Q: The target is the Immunity MXAN-0049 protein domain-containing protein from Cystobacterineae.

Target sequence: MTSVSDRLFFELDFDVYVPGRWYLAEPINLAGQEVEDIWTFTEGRSIEIREALRIPLSRPGRALDFDKTTVAGTPIVSERVAIVLRELAPQDVQLFPVEVEGRTEPYFLLNVARTILCIDDAACDEARLWMPEDGRPELVGQYHVVTGLRIDVSKVGDARVFRPWGYCPPIIVDREIKDALEHAEIAGAVFRDVTAPRRSV

Starting nanobody, numbered sequentially: QVKLQESGGGLVQPGGSLRLSCASSVPISSLLAVGWYRQAPGKQRELVAGILRDGLPLYADSVKGRFTISRDDAKNTVFLQMNSLTTEDTAVYYCNALLIEGWQLIDYWGQGTQVTVSS

The two are predicted to dock like this:
Amino acid sequence: MTSVSDRLFFELDFDVYVPGRWYLAEPINLAGQEVEDIWTFTEGRSIEIREALRIPLSRPGRALDFDKTTVAGTPIVSERVAIVLRELAPQDVQLFPVEVEGRTEPYFLLNVARTILCIDDAACDEARLWMPEDGRPELVGQYHVVTGLRIDVSKVGDARVFRPWGYCPPIIVDREIKDALEHAEIAGAVFRDVTAPRRSV
Amino acid sequence: QVKLQESGGGLVQPGGSLRLSCASSVPISSLLAVGWYRQAPGKQRELVAGILRDGLPLYADSVKGRFTISRDDAKNTVFLQMNSLTTEDTAVYYCNALLIEGWQLIDYWGQGTQVTVSS
Repeated sequence: MTSVSDRLFFELDFDVYVPGRWYLAEPINLAGQEVEDIWTFTEGRSIEIREALRIPLSRPGRALDFDKTTVAGTPIVSERVAIVLRELAPQDVQLFPVEVEGRTEPYFLLNVARTILCIDDAACDEARLWMPEDGRPELVGQYHVVTGLRIDVSKVGDARVFRPWGYCPPIIVDREIKDALEHAEIAGAVFRDVTAPRRSV
Repeated sequence: QVKLQESGGGLVQPGGSLRLSCASSVPISSLLAVGWYRQAPGKQRELVAGILRDGLPLYADSVKGRFTISRDDAKNTVFLQMNSLTTEDTAVYYCNALLIEGWQLIDYWGQGTQVTVSS
């Protein structure tokens, strides 16, 4: 029923302005050892986790339904968020139960397993690639700066939750998922419209 | 090891109603979510409605306003009230439960119950 031209997409991010919010440290195993590669959960691909993980607090405070760890930005979500995403986008997400320090209710590490080449460079306020002079040769060809992010909807296909290829920090969700999360009245999330305007031929 | 038993499917005319039941071998309160999926011939299985452990309902857009999910913890049963049915609602309806086992979310599925909407 919904055509590609009718779809809207939103960046889902954490709300830095929630008063008294907690802050999350990076995942550790039950022996207290940090995971070897903290960036593994933000690469936009399927992963395997074969051990229990815990999320320490770097600062205590109000628990949130959607948050990201302080360094790598690993998404940590409440049961309510996890189930909404699992039900609406089962092909796009992996959800791994984790223990959050000081909490007895379950939380989940969210791994977004889809990456889409979708950034609309001309529609962004700024889209600039890594250059050799920036000192990160392994990143040349990927995006260094993206402001006012916009995506080309025609590139998305059937994805409902995904990260943009070449610029992994954003998590993009469709309107149905945004609406479901808002109706669930979750704490800690903000949404920004990233749907590129249609272009004239 | 959760067993789910659906009932209440059948044949109904367009505009009619049916009520599906899903009985669980374990307390509903021990499951993270219980829901209904459906699969029509030649189509993928899709979410219809779910109800989370804390009581929050979730509906696919195609059924909002027509279907209502509810639960009765004393009977270990989740219900799907389906009103204003159309031929596009014809499918096998499956009950699904989610729970944590070890380090993973695990699905349990019922066997399915046929719903047919035709004149």

A: All structures and binding effects here are computed predictions, best read as plausible guesses rather than measurements.

Q: Is a candidate with binder changes Asp54Trp, Trp103Tyr and Leu105Trp an upgrade or a downgrade?

A: A predicted downgrade, so the starting design stays the baseline. In CDR2, position 54 trades its salt bridge to target Arg80 for packing against Arg80 and Ala184. In CDR3, Tyr103 leaves target Arg50, Glu51 and Ala52 to touch Pro97 and hydrogen-bond to Glu99. Trp105 keeps target Phe108 and adds Ala82, Arg86 and Leu95, including a hydrogen bond to Leu95's backbone.

Elsewhere, the binder gains contact with target Leu88, Ala180 and His183, but its Leu32, Leu47 and Leu52 lose target Glu79, Glu87 and Arg80, respectively. The gains apparently do not repay the losses.

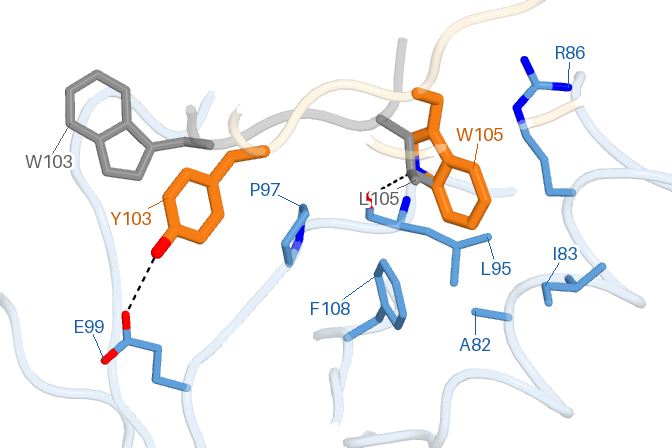
Leu105Trp and Trp103Tyr near target Arg86, Leu95, Pro97, Glu99 and Phe108, with old side chains gray, new ones orange and target residues blue. Here and below, any dashes link polar atoms that lie close in one sampled model; the discussion ignores those that don't recur across predictions.

Q: Should Leu52Arg, Arg53Asn and Leu98Phe go into affinity maturation?

A: No; they seem to undermine predicted binding severely, leaving no reliable pose. In the baseline, Leu52 lies against target Arg80 and Ile83, Arg53 forms a salt bridge with target Glu79, and CDR3's Leu98 meets target Ile83 and Arg86. Putting a positive charge beside Arg80 while removing the one that pairs with Glu79 may be the problem.

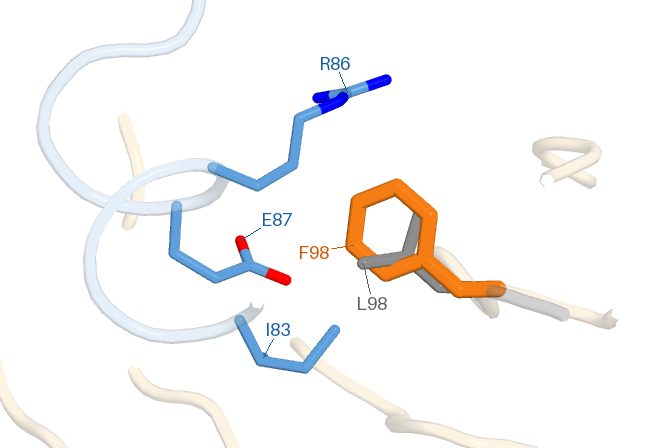
Leu98Phe, overlaid on the baseline pose, with target Ile83, Arg86 and Glu87.

Q: Will Leu58Phe, Asn96Gln and Ile100Leu let the binder engage more strongly?

A: No, far less strongly by prediction, and its placement becomes uncertain. The baseline's Leu58 rests on target Val84 and Glu87, Asn96 only grazes Glu87, and Ile100 sits against target Pro97, Pro106 and Phe108. The changes look conservative, but added bulk or shifted branching could spoil a close fit.

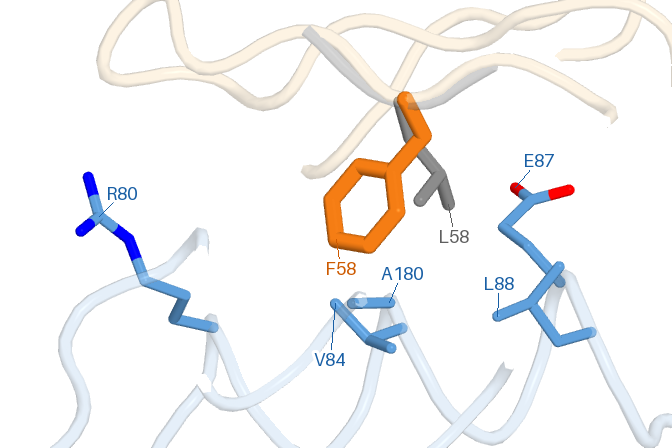
Leu58Phe, overlaid on the baseline pose, near target Val84, Glu87 and Leu88.

Q: With Asp54Phe and Leu58Phe, would the binder lose grip?

A: Yes, its predicted grip loosens greatly, with no dependable binding mode. Phenylalanine cannot reproduce Asp54's salt bridge to target Arg80, and a ring at 58 may crowd target Val84 and Glu87. Either change could be responsible.

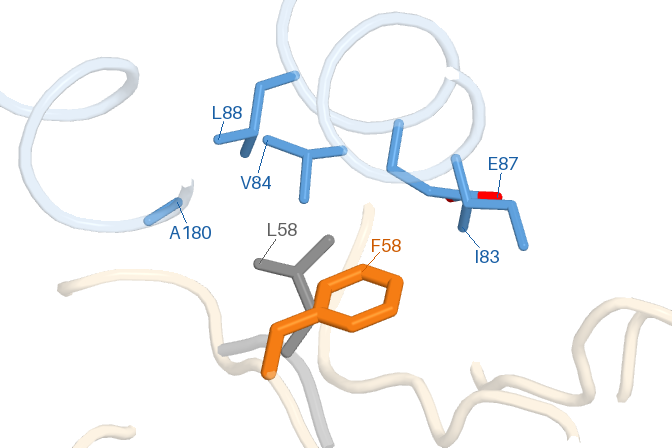
Leu58Phe with target Ile83, Val84, Glu87, Leu88 and Ala180.

Q: How do Asp54Leu and Asp107Lys affect the bound state?

A: The modelled bound state is heavily destabilised, and no convincing arrangement emerges. These binder aspartates normally pair with target Arg80 and Arg86, respectively. Both negative charges disappear, and lysine at 107 in CDR3 would probably repel Arg86.

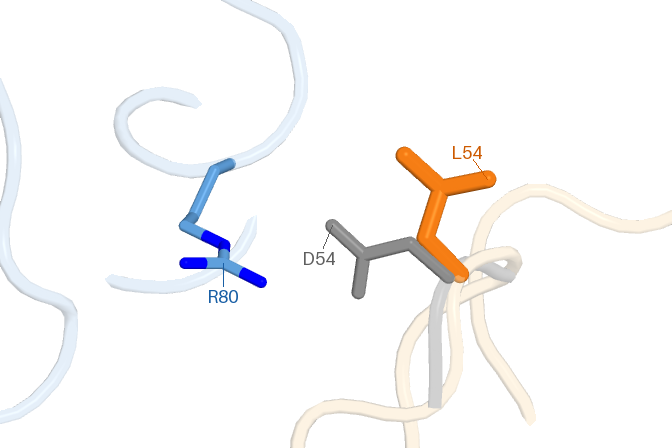
Asp54Leu, overlaid on the baseline pose, beside target Arg80.

Q: Are Leu52Phe, Leu58Ile and Trp103Tyr together an upgrade or a downgrade?

A: A large predicted downgrade, without a trustworthy pose. Tyr103 gives a smaller ring where tryptophan meets target Arg50, Glu51 and Ala52, but the first candidate still docks with it. That casts some suspicion on replacing the leucines, whose shapes may suit the target helix around Ile83 and Val84.

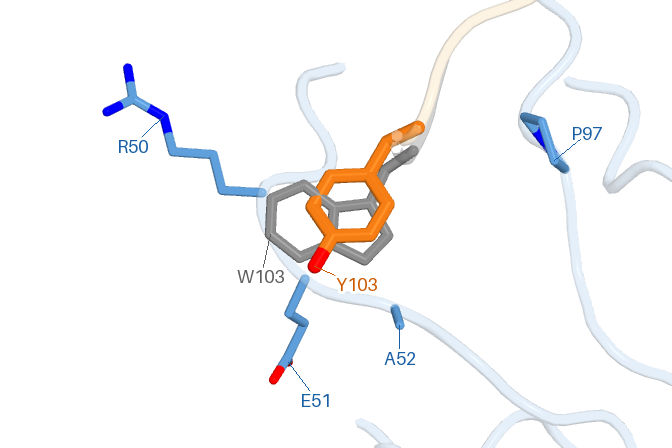
Trp103Tyr with target Arg50, Glu51, Ala52 and Pro97.

Q: Do Arg53His and Asp54Glu belong in affinity maturation?

A: No; predicted binding suffers badly, and the docking is unresolved. The original pair complements target Glu79 and Arg80 with opposite charges. Histidine is shorter than arginine and mostly neutral, while glutamate keeps aspartate's charge but extends it farther. Reach may matter as well as charge.

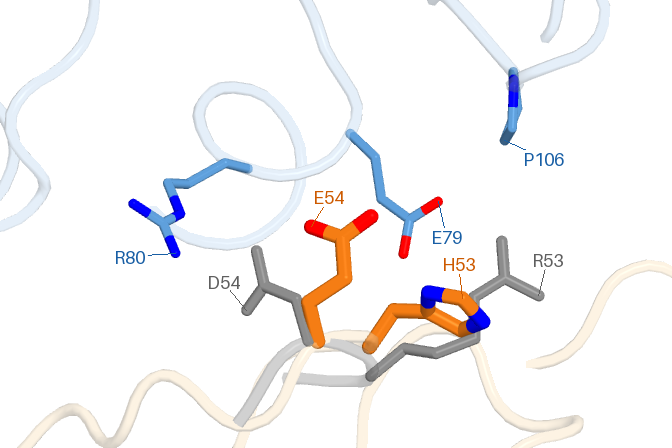
Asp54Glu and Arg53His, overlaid on the baseline pose, with target Glu79, Arg80 and Pro106.

Q: Will Leu52Val and Asn96Gln strengthen engagement?

A: No, engagement is expected to be much weaker, with the binder's position in doubt. Valine may fall short of target Arg80 and Ile83, which Leu52 reaches. Glutamine lengthens a CDR3 side chain that only brushes target Glu87, and there may be no room for it.

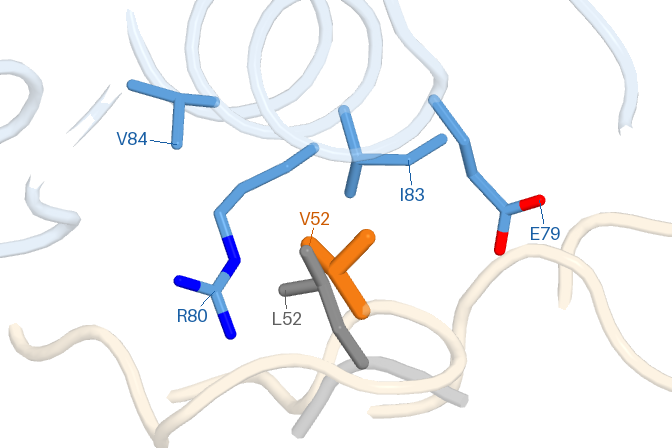
Leu52Val, overlaid on the baseline pose, with target Glu79, Arg80, Ile83 and Val84.

Q: Would Leu32Asn, Leu58Gln and Leu98Ile cost the binder its grip?

A: Yes, the computed grip slackens sharply and no pose is credible. In the baseline, CDR1's Leu32 touches target Glu79 and Ile83, Leu58 covers Val84, and Leu98 also meets Ile83. Polar amides at 32 and 58 are probably poor partners for this hydrophobic patch, and isoleucine reshapes the contact at 98.

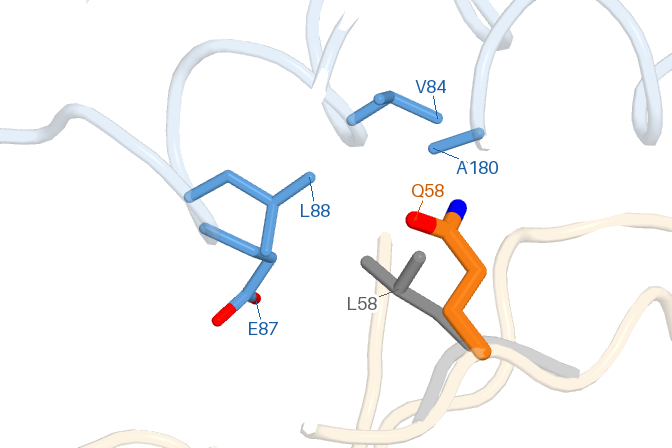
Leu58Gln, overlaid on the baseline pose, near target Val84, Glu87 and Leu88.

Q: What do Leu32Ile and Leu98Phe do to the bound state?

A: They destabilise it greatly in the prediction, although the binder still docks. Ile32 keeps target Glu79 and Ile83, while Phe98 keeps target Ile83 and Arg86 and adds Glu87. The contacts do not explain the drop, and they show that touching more residues need not mean a better fit.

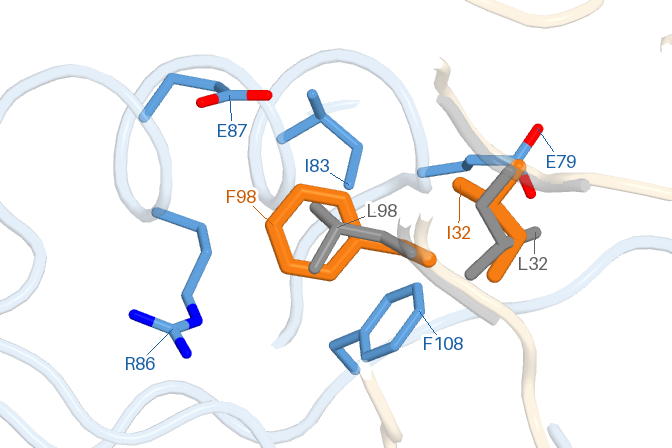
Leu98Phe and Leu32Ile with target Glu79, Ile83, Arg86, Glu87 and Phe108.

Q: Is the candidate with Leu52Ile, Leu56Ala and Asp107Gln an upgrade or a downgrade?

A: A steep predicted downgrade, with no well-defined complex. Isoleucine alters the shape facing target Arg80 and Ile83. Alanine removes most of the CDR2 side chain that spans target Arg80 and Ala184, and neutral glutamine cannot keep Asp107's salt bridge to target Arg86. Packing and charge may both contribute.

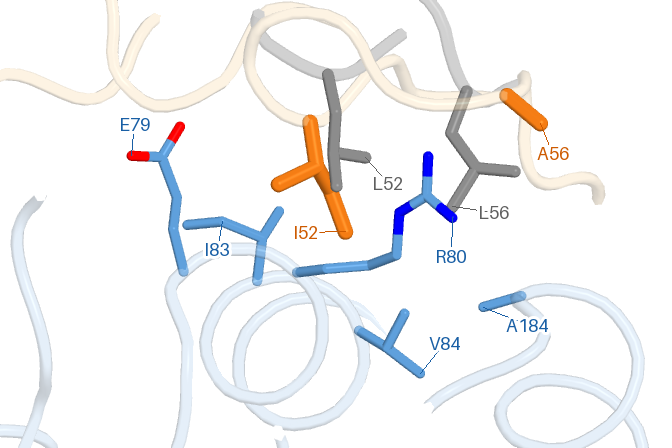
Leu52Ile and Leu56Ala, overlaid on the baseline pose, near target Arg80, Ile83 and Ala184.

Q: Should affinity maturation include Leu32Gly, Asp54Thr and Trp103Met?

A: No; they appear very damaging to modelled binding, and the pose is unreliable. Glycine removes the side chain against target Glu79 and Ile83, threonine lacks the charge to pair with target Arg80, and methionine replaces the broad ring beside target Ala52 with a flexible chain. Their separate costs are unknown.

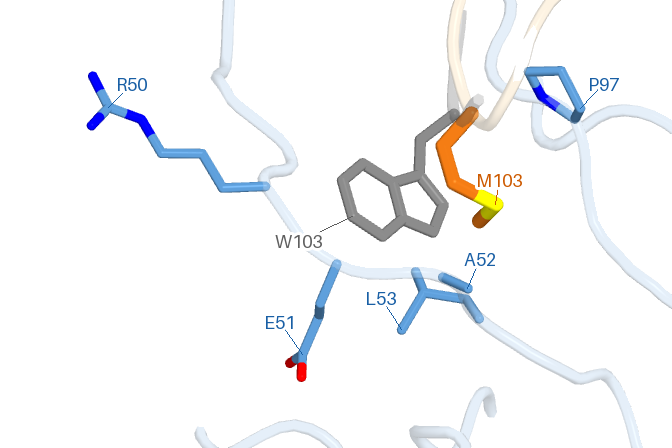
Trp103Met, overlaid on the baseline pose, near target Arg50, Glu51 and Ala52.

Q: Will Arg53Glu and Leu105Tyr make the binder engage more strongly?

A: No, predicted engagement falls a long way, with no settled orientation. Glu53 would face target Glu79 with a like charge where the baseline has a salt bridge. Tyrosine enlarges the side chain against target Phe108, but the first candidate docks with an even larger tryptophan there, so charge reversal is the likelier cause.

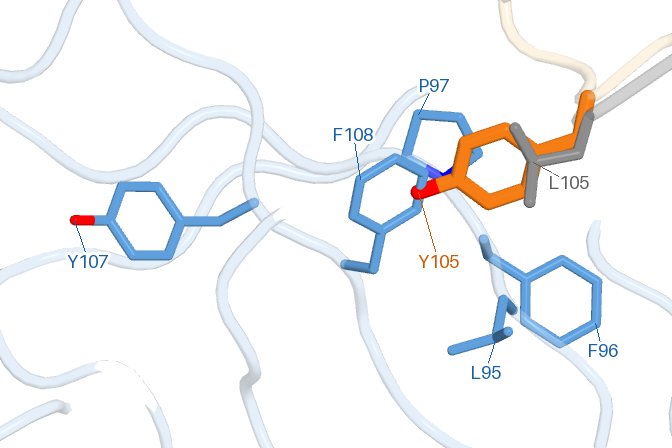
Leu105Tyr, overlaid on the baseline pose, near target Leu95, Pro97 and Phe108.

Q: With Trp103Tyr, Gln104Glu and Ile106Pro, would the grip loosen?

A: Yes, considerably, according to the prediction, and no clear pose remains. Trp103 normally lies against target Arg50, Glu51 and Ala52, Gln104 only skims target Pro97, and Ile106 has no persistent target contact. Proline could distort CDR3's backbone, and the new negative charge may sit poorly near target Glu99.

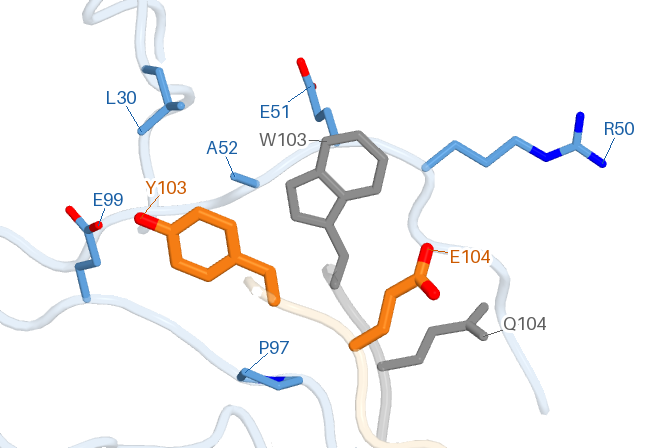
Trp103Tyr and Gln104Glu, overlaid on the baseline pose, near target Glu51, Ala52, Pro97 and Glu99.

Q: How would you characterise the impact of Ser30Asn and Leu99Thr on the bound state?

A: The predicted bound state is greatly stabilised, and this candidate becomes the baseline. Neither position 30 in CDR1 nor 99 in CDR3 makes steady target contact, before or after, so contacts do not explain the gain. The changes might favor loop shapes suited to binding, but neither can be credited alone.

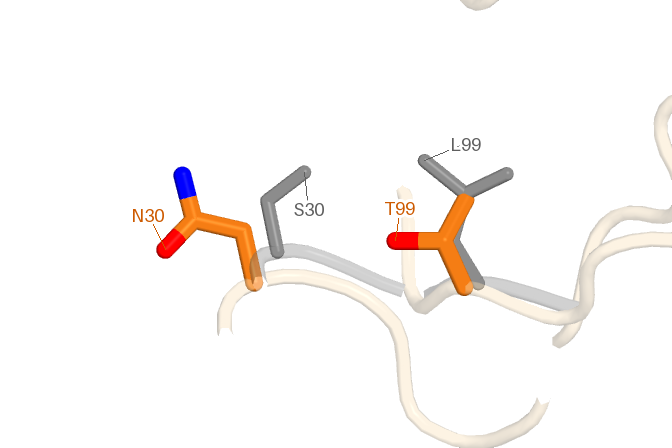
Ser30Asn and Leu99Thr, with no target residue close enough to be drawn.

Q: On that baseline, are Ala33Ile, Gly102Asn and Ile106Val an upgrade or a downgrade?

A: A predicted upgrade, and all three are carried forward. In CDR1, Ala33 hardly reaches target Ile83, whereas Ile33 settles against both Ile83 and Glu87. Binder Arg53 also gains packing against target Glu79. Positions 102 and 106 in CDR3 have no lasting target contact in either form. Filling space beside Ile83 is a plausible explanation, though Ala33Ile is never tested alone.

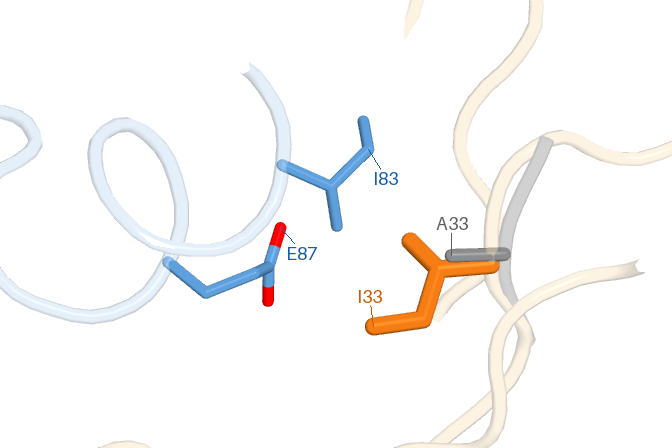
Ala33Ile with target Ile83 and Glu87.

Q: Which design is best overall?

A: The one combining Ser30Asn, Ala33Ile, Leu99Thr, Gly102Asn and Ile106Val. It is predicted to bind far better than the starting design, with a confidently modelled interface.

Final sequence: QVKLQESGGGLVQPGGSLRLSCASSVPISNLLIVGWYRQAPGKQRELVAGILRDGLPLYADSVKGRFTISRDDAKNTVFLQMNSLTTEDTAVYYCNALTIENWQLVDYWGQGTQVTVSS

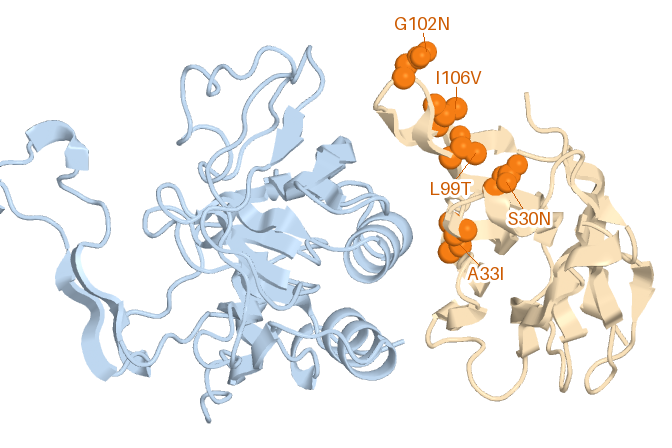
The final complex, with the target pale blue, the binder pale orange and side chains that differ from the start as orange spheres.

Q: What does this target want from a binder?

A: The predictions favor aliphatic side chains along the target helix bearing Ile83 and Val84, supplied by binder Leu32, Ile33, Leu52, Leu56, Leu58 and Leu98. Around them they favor complementary charges: binder Arg53 to target Glu79, Asp54 to Arg80, and Asp107 to Arg86. Framework Tyr37 hydrogen-bonds to target Glu87, with Leu47 packed alongside. In CDR3, hydrophobic Ile100 and Leu105 meet target Phe108, Ile100 also covers Pro97 and Pro106, and Trp103's ring rests on Ala52.

The predictions argue against removing or reversing those charges, and against making the contacting leucines polar, smaller, aromatic or differently branched. Since every candidate carries several changes, these cautions apply to combinations rather than proven single effects. The favored route keeps the established contacts, fills the space beside target Ile83 and adjusts loop positions that do not touch the target.